# Designing a minibinder against ribosomal protein bL21

The surface that the binder covers is made of β-strands and neighbouring loops, with hydrophobic side chains, exposed backbone groups and some charged residues. It belongs to large ribosomal subunit protein bL21 of Clostridium perfringens.

Target sequence: MYAVLTTGGKQYRVQEGDVLFVEKLNAEVDSTVELTEVLAVAKDGEIKVGAPVVEGAKVVAKVLAQGKAKKVVVFKYKRKKDYRRKNGHRQPYTKIVIEKIEA

Starting binder, 82 residues: GIFIIDLRSEDYKKKYEEEQKRFNKALKSGKFSYIFLMVYDEETERYSHLYIFKIKNKEIVGVESFENLSVEEVLEIIRKFQ

In silico complex, binder last:
Amino acid sequence: MYAVLTTGGKQYRVQEGDVLFVEKLNAEVDSTVELTEVLAVAKDGEIKVGAPVVEGAKVVAKVLAQGKAKKVVVFKYKRKKDYRRKNGHRQPYTKIVIEKIEA
Amino acid sequence: GIFIIDLRSEDYKKKYEEEQKRFNKALKSGKFSYIFLMVYDEETERYSHLYIFKIKNKEIVGVESFENLSVEEVLEIIRKFQ
């Protein structure tokens, strides 16, 4: 059993028990979130596909952590290089565990 | 190869089960690396949604999604996969 979901404009193929990093969710660590933008659910050799979403489907997940990804920094040798690049954008993320796929 | 399901939003509920069967048949066939699911909104004359499901070993292994595309934009995307 797996589901394909969208959150934060990105898509994920998930199974129950999966741990993954998604675009930031505004939820407290240890809280439960319901992800309802489910594009597909595969169960018992059949797949349900949404147009746009599978009605009545949701993915229940627990928030494990909130963080920011390390940026990739391209260093140039610079005696006067802009130090703001080291304080550049780090993409926020939320670490979650998939607890249940309801379809 | 690609398989395309092109739905009109006004016909969606009436054709939902039929299109589910077409999707499953295409997936189980093993013939297609991509299945496109496209929803056309006649009120806006645009595709409200385009999903590109990547298929491997008769399973969905990835998806890209696009929203609010002109017909021209959808055709251009399709060309990239042909």

All structures and outcomes here are model predictions, and none has been checked in the laboratory.

At the start, the binder's first helix runs along target Gly45 to Ala51. Its second and third strands meet target Leu39, Val49, Ala51 and Pro52, while its fourth lies against target Tyr2, Val4, Gln11 and Arg13. Each step makes substitutions in the template, meaning the best design so far, and is compared with it. Residues belong to the binder unless marked as the target's.

## Step 1: Y12L + N24D

Y12L + N24D is predicted to weaken binding greatly. In the template's first helix, Tyr12 rests on target Ala51, while Asn24 touches target Ile47 and hydrogen-bonds to its backbone. The variant cannot be placed reliably on the target. Aspartate lacks asparagine's hydrogen-bond donor, which may matter, but so may the lost tyrosine ring.

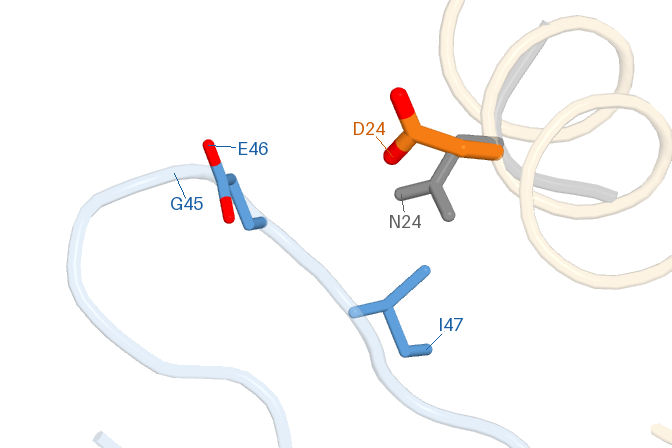
N24D beside target Gly45, Glu46 and Ile47, with the old side chain in gray, the new one in orange and target residues in blue. Here and below, any dashes link polar atoms that lie close in one sampled model; some don't hold up in repeat predictions, and the text doesn't count them.

## Step 2: Y51N + E67R

With Y51N + E67R the modelled interface improves, and both substitutions enter the template. On the third strand, Tyr51 lies against target Leu39 and Pro52, whereas Asn51 hydrogen-bonds to that proline's backbone. On the fourth, Glu67 has no steady partner, but Arg67 forms a salt bridge with target Glu37.

Leu37 also gains contact with target Ala51, and Phe53 with target Leu39, although Lys28 and Ser65 lose hydrogen bonds. Either a closer-fitting sheet or the complementary charge could explain the gain.

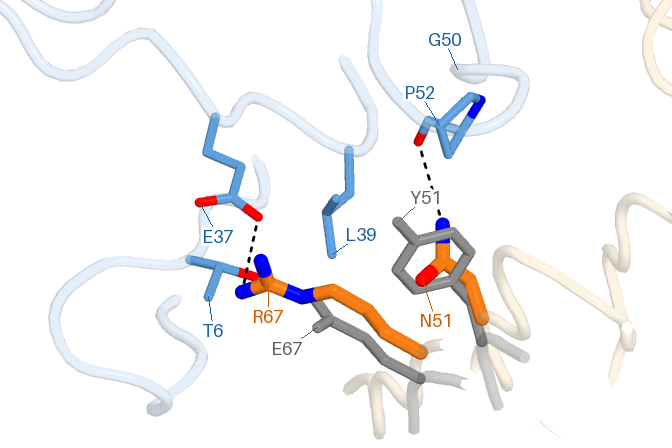
Y51N + E67R with target Glu37, Leu39, Gly50 and Pro52.

## Step 3: Q20Y + R67K

Q20Y + R67K underperforms in silico and is dropped. Gln20, in the first helix, contacts target Lys48 and Val49 and bonds to the latter's backbone. Tyr20 leans on target Ile47 and Lys48 without that bond. Lys67 preserves the salt bridge to target Glu37, so the bulky tyrosine is the likelier cause.

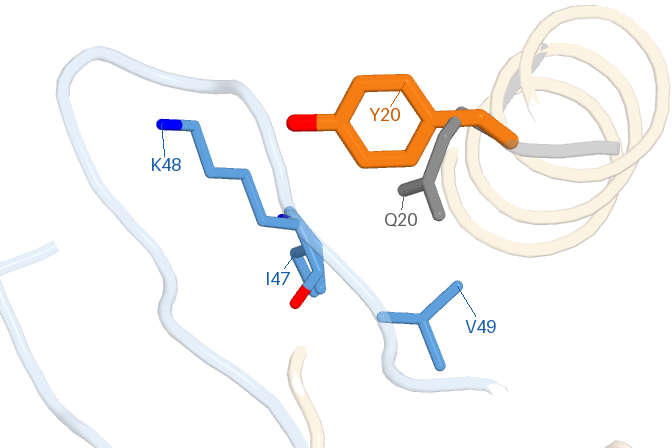
Q20Y beside target Ile47, Lys48 and Val49.

## Step 4: N51M + I60Y

N51M + I60Y leaves the design far less likely to bind, by the model, and no dependable complex emerges. In the template, fourth-strand Ile60 makes backbone hydrogen bonds to target Tyr2 and Arg13 and nestles among target Tyr2, Val4 and Ile47. Tyrosine may be too large there, and methionine cannot reproduce Asn51's bond to target Pro52.

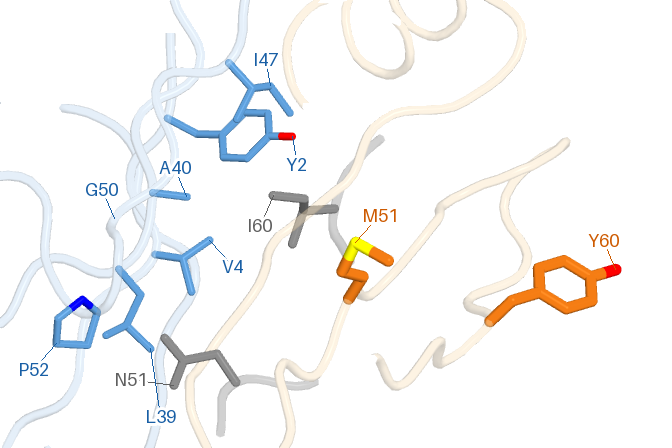
N51M + I60Y laid onto the template's pose, with target Tyr2, Val4, Ile47 and Pro52.

## Step 5: F23L + N24E

The modelled interface deteriorates sharply with F23L + N24E. From the first helix, Phe23 spans target Ile47 and Val49, but Leu23 reaches only the valine. Glu24 still bonds to the backbone of target Ile47, yet no longer packs against it. Thinner cover and a new charge near target Glu46 may outweigh the backbone bonds that Lys28 and Asn51 gain.

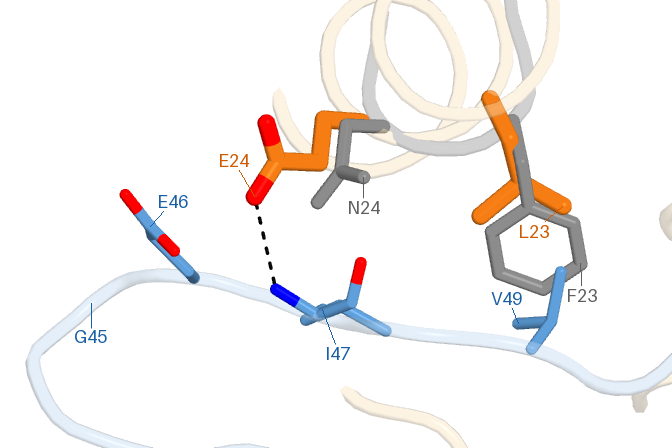
F23L + N24E with target Glu46, Ile47 and Val49.

## Step 6: L37E + F53I

L37E + F53I is expected to reduce affinity severely. The template's Leu37, on the second strand, covers target Val49 and Ala51, and Phe53, on the third, covers target Leu39 and Val49. The variant's placement is uncertain. Burying a carboxylate in this nonpolar patch is probably costly, and removing the ring may leave a gap.

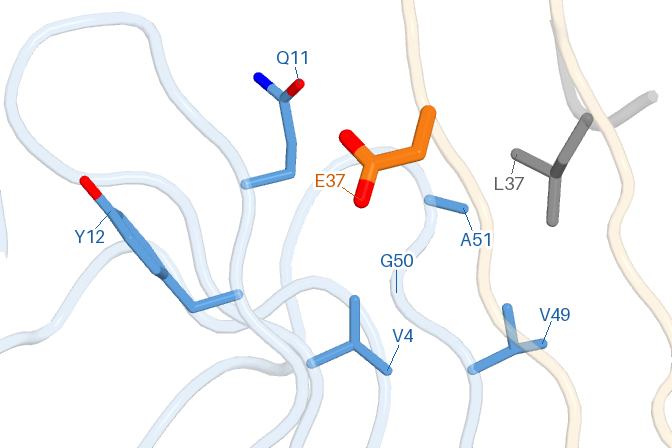
L37E superimposed on the template's pose, with target Val49, Gly50 and Ala51.

## Step 7: Q20V + L27F

Q20V + L27F performs about as well as the template in silico and is not adopted. Val20 gives up glutamine's contacts and merely grazes target Ile47, against which Phe27 packs as Leu27 does. Tyr12 and Asn51 gain bonds to the target backbone while some sheet contacts lapse, so gains and losses may cancel.

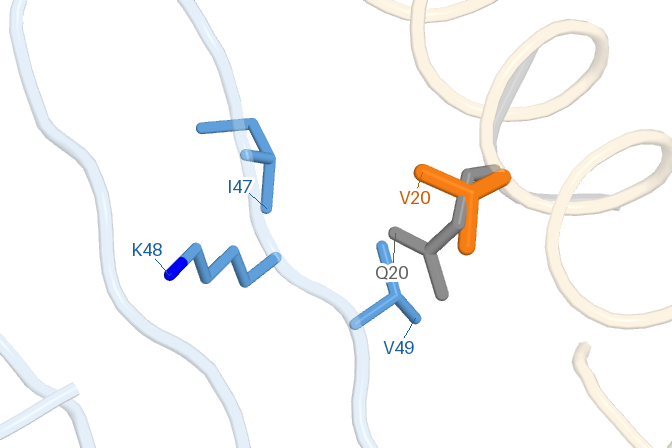
Q20V next to target Ile47, Lys48 and Val49.

## Step 8: Y12F + Y16M

Predicted binding is essentially unchanged by Y12F + Y16M, so the template stays. Phe12 only brushes target Ala51. A helical turn along, Tyr16's hydrogen bond to the backbone of target Val49 gives way to methionine packing against target Val49 and Ala51. This may compensate, along with a renewed bond from Lys28 to target Gly45.

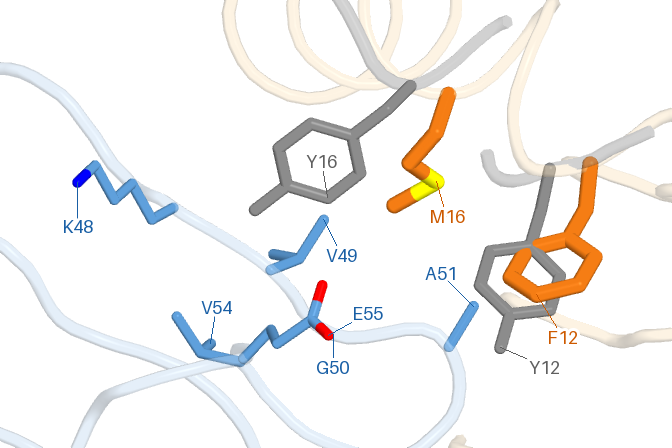
Y12F + Y16M with target Val49, Gly50 and Ala51.

## Step 9: K28Y + L37N

By the model, K28Y + L37N is much less likely to bind, and its position on the target is unresolved. Tyrosine cannot keep Lys28's salt bridge to target Glu46. Asn37 would set a polar amide against target Val49 and Ala51, which suggests, together with step 6, that this position needs a hydrophobic side chain.

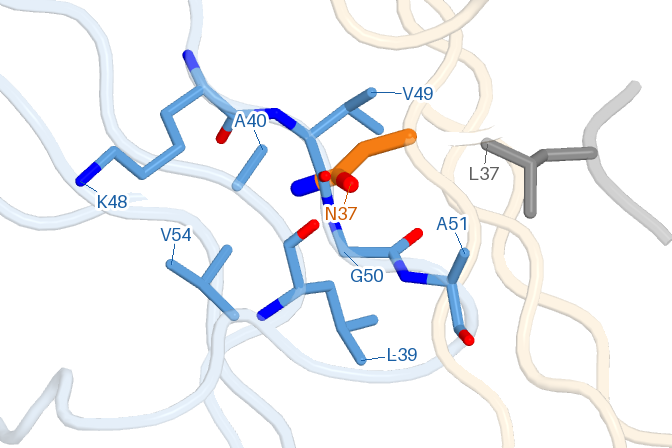
L37N laid onto the template's pose, with target Leu39, Val49 and Ala51.

## Step 10: Y12M + N51I

Y12M + N51I is predicted to weaken binding. Met12 maintains contact with target Ala51, while Ile51 trades asparagine's backbone bond for packing against target Leu39 and Pro52. Phe53 and Val63 lose their hold on target Leu39, and Val39 on target Ala51, so the branched isoleucine may disturb how the sheet sits.

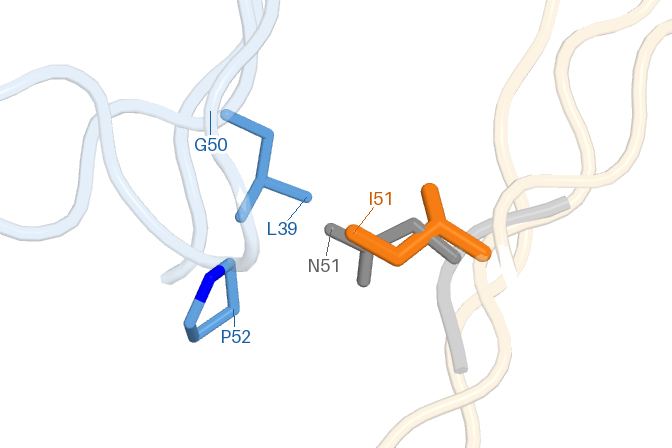
N51I beside target Leu39, Gly50 and Pro52.

## Step 11: N24V + R67H

Under N24V + R67H, the modelled interface deteriorates. Val24 lacks asparagine's hydrogen bond and scarcely reaches target Ile47. His67, shorter than arginine and mostly neutral, forfeits the salt bridge to target Glu37. Phe23, Val39 and Asn51 lose contacts too, and either substitution could be responsible.

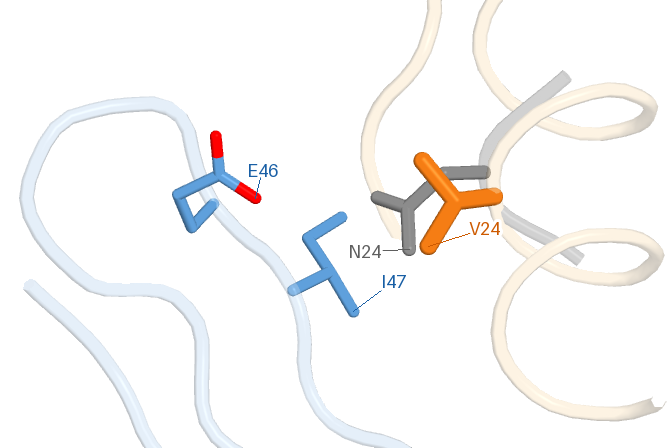
N24V with target Glu46 and Ile47.

## Step 12: I60V + V63E

I60V + V63E underperforms badly in silico, yielding no trustworthy complex. Valine would fill less of the space among target Tyr2, Val4 and Ile47. Further along the fourth strand, Val63 sits against target Val4, Gln11 and Leu39, a largely nonpolar setting that probably suits glutamate poorly.

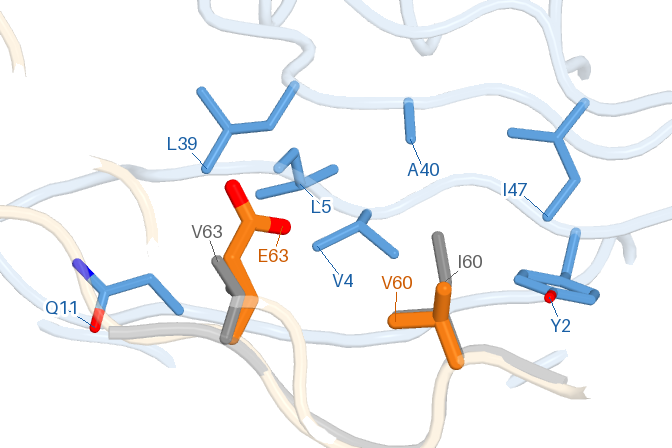
I60V + V63E overlaid on the template's pose, with target Tyr2, Val4, Gln11 and Leu39.

## Step 13: Y16Q + E59T

Affinity is expected to fall with Y16Q + E59T. Gln16 loses tyrosine's bond to target Val49 and, unlike the earlier methionine, offers no packing in return. On the fourth strand, Thr59 touches target Tyr2 in place of Glu59's salt bridge to target Arg13. Both losses plausibly contribute.

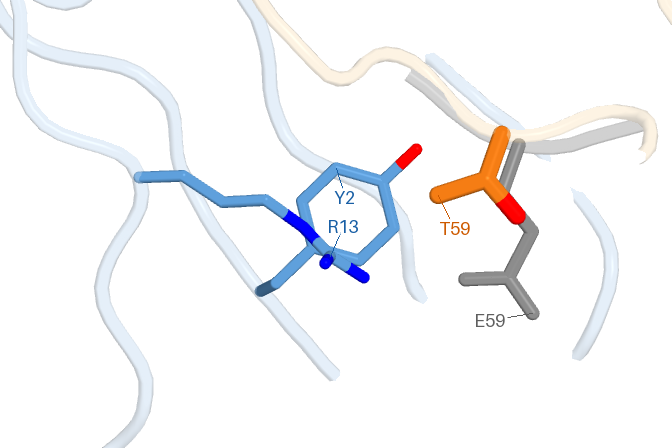
E59T beside target Tyr2 and Arg13.

## Step 14: Q20N + L75K

Q20N + L75K is predicted to strengthen binding, and the variant becomes the template. Asn20, a methylene shorter than glutamine, gives up packing against target Lys48 and Val49 but hydrogen-bonds to the backbone of both target Ile47 and Val49. Leu37 adds contact with target Gly50.

The shorter amide seems well matched to this exposed strand edge. Position 75, in the second helix, has no steady target contact before or after, though an indirect contribution is possible.

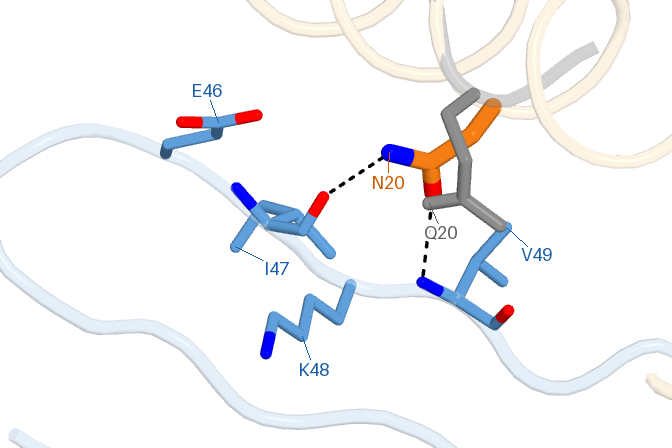
Q20N along target Ile47, Lys48 and Val49.

## Step 15: F23K + N51D

F23K + N51D makes the modelled interface deteriorate greatly. Lys23 still touches target Val49, but replaces the ring's packing against target Ile47 with a backbone hydrogen bond, while Asn20 loses its own bond there. Asp51 keeps only faint contact with target Leu39 and Pro52. Both charges may be costly to withdraw from water.

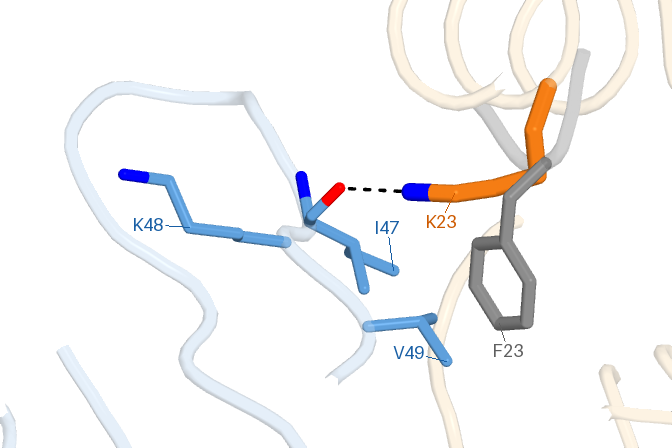
F23K with target Ile47, Lys48 and Val49.

## Step 16: Y12M + N51E

The Y12M + N51E variant is less likely to bind, by the model. Met12 again rests on target Ala51, but Glu51 loses the bond to target Pro52 and hardly meets target Leu39. Asn20 and Leu37 also shed contacts. The missing amide donor is a plausible cause, although Y12M, shared with step 10, cannot be cleared.

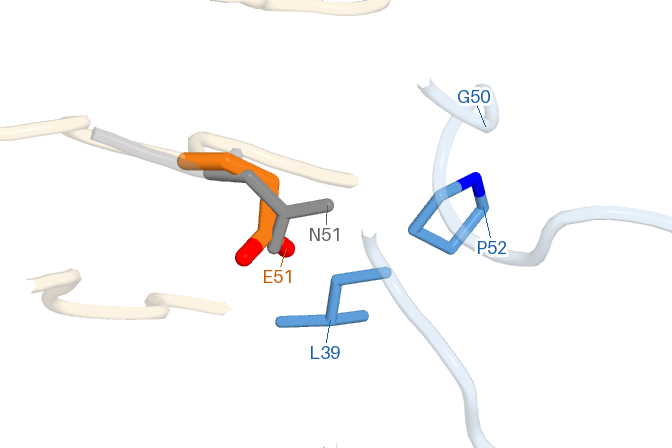
N51E near target Leu39, Gly50 and Pro52.

## Step 17: I60Q + V63F

A large loss of affinity is expected from I60Q + V63F, for which no convincing arrangement is found. Glutamine would put a polar group where Ile60 meets target Tyr2, Val4 and Ile47. Phenylalanine may overfill Val63's space beside target Gln11 and Leu39.

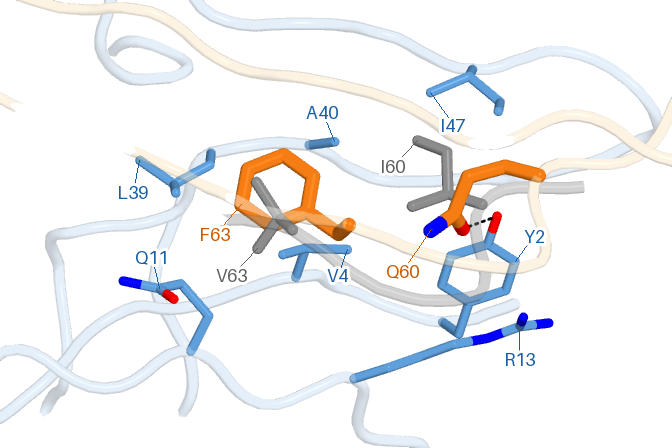
I60Q + V63F with target Tyr2, Val4, Gln11, Leu39 and Ile47.

## Step 18: N24H + K28D

In silico, N24H + K28D underperforms the template. His24 lies against target Glu46 and Ile47 but lacks asparagine's backbone bond. Lys28 only skims target Gly45 in this template, and Asp28 has no lasting contact. The lost bond, or repulsion from target Glu46, may explain the decline.

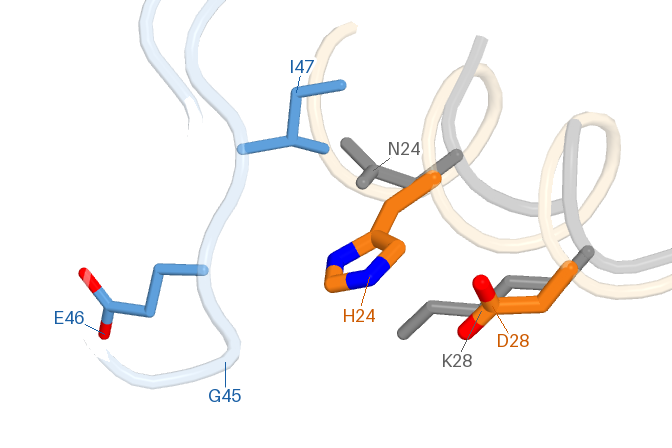
N24H + K28D beside target Gly45, Glu46 and Ile47.

## Step 19: H49A + V63A

H49A + V63A is expected to enhance affinity, and both substitutions are kept. On the third strand, His49 touches target Pro52, whereas Ala49 meets target Ala51 as well. Ala63 retains contact with target Gln11 but lets go of target Val4 and Leu39.

Tyr12 gains a bond to the backbone of target Ala51, Asn51 to that of target Gly50, and Phe53 reaches target Ala40, though Phe23 leaves target Ile47. Smaller side chains may let the binder settle closer.

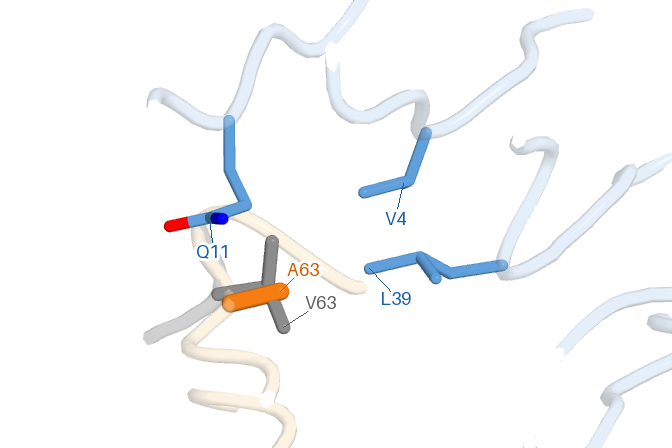
V63A with target Val4, Gln11 and Leu39.

## The resulting design

The best design comes from step 19 and carries Q20N + H49A + Y51N + V63A + E67R + L75K. It far outperforms the starting binder in silico, and its interface is predicted with confidence.

Final sequence: GIFIIDLRSEDYKKKYEEENKRFNKALKSGKFSYIFLMVYDEETERYSALNIFKIKNKEIVGAESFRNLSVEEVKEIIRKFQ

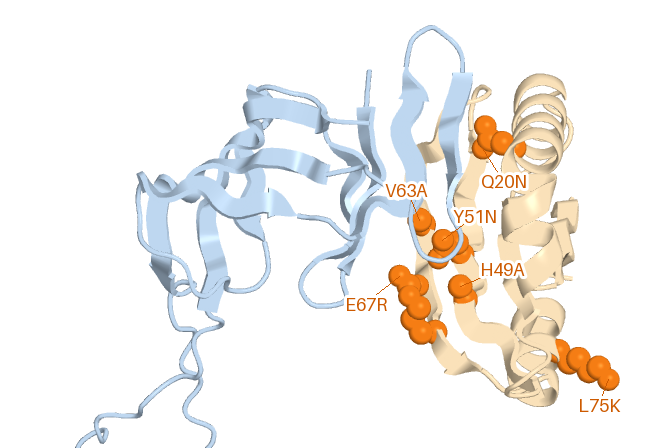
The whole final complex, with the target in pale blue, the binder in pale orange and side chains that differ from the start as orange spheres.

## What this target wants from a binder

Because the substitutions come in pairs, preferences at single positions are inferences. The predictions favor short, neutral amides facing the target's backbone: Asn20 and Asn24 along target Ile47 to Val49, and Asn51 at target Gly50 and Pro52. Every variant replacing Asn24 or Asn51 fares worse, whereas valine at position 20 is tolerated alongside L27F. Tyr12, Tyr16 and Lys28 add further backbone bonds, though the tyrosines can give way together to phenylalanine and methionine.

The predictions also favor hydrophobic side chains at Phe23, Leu27, Leu37, Phe53 and Ile60, covering target Tyr2, Val4, Leu39, Ile47, Val49 and Ala51. Alanines at positions 49 and 63 suit the sheet. At the rim, Glu59 complements target Arg13. Arg67 is retained too, although it ends up against target Pro52 without its earlier salt bridge.

By the model, the changes to avoid are polar or charged residues at positions 23, 37 and 60, a larger or smaller replacement for Ile60, acids at positions 24 and 51, and bulk or negative charge at position 63.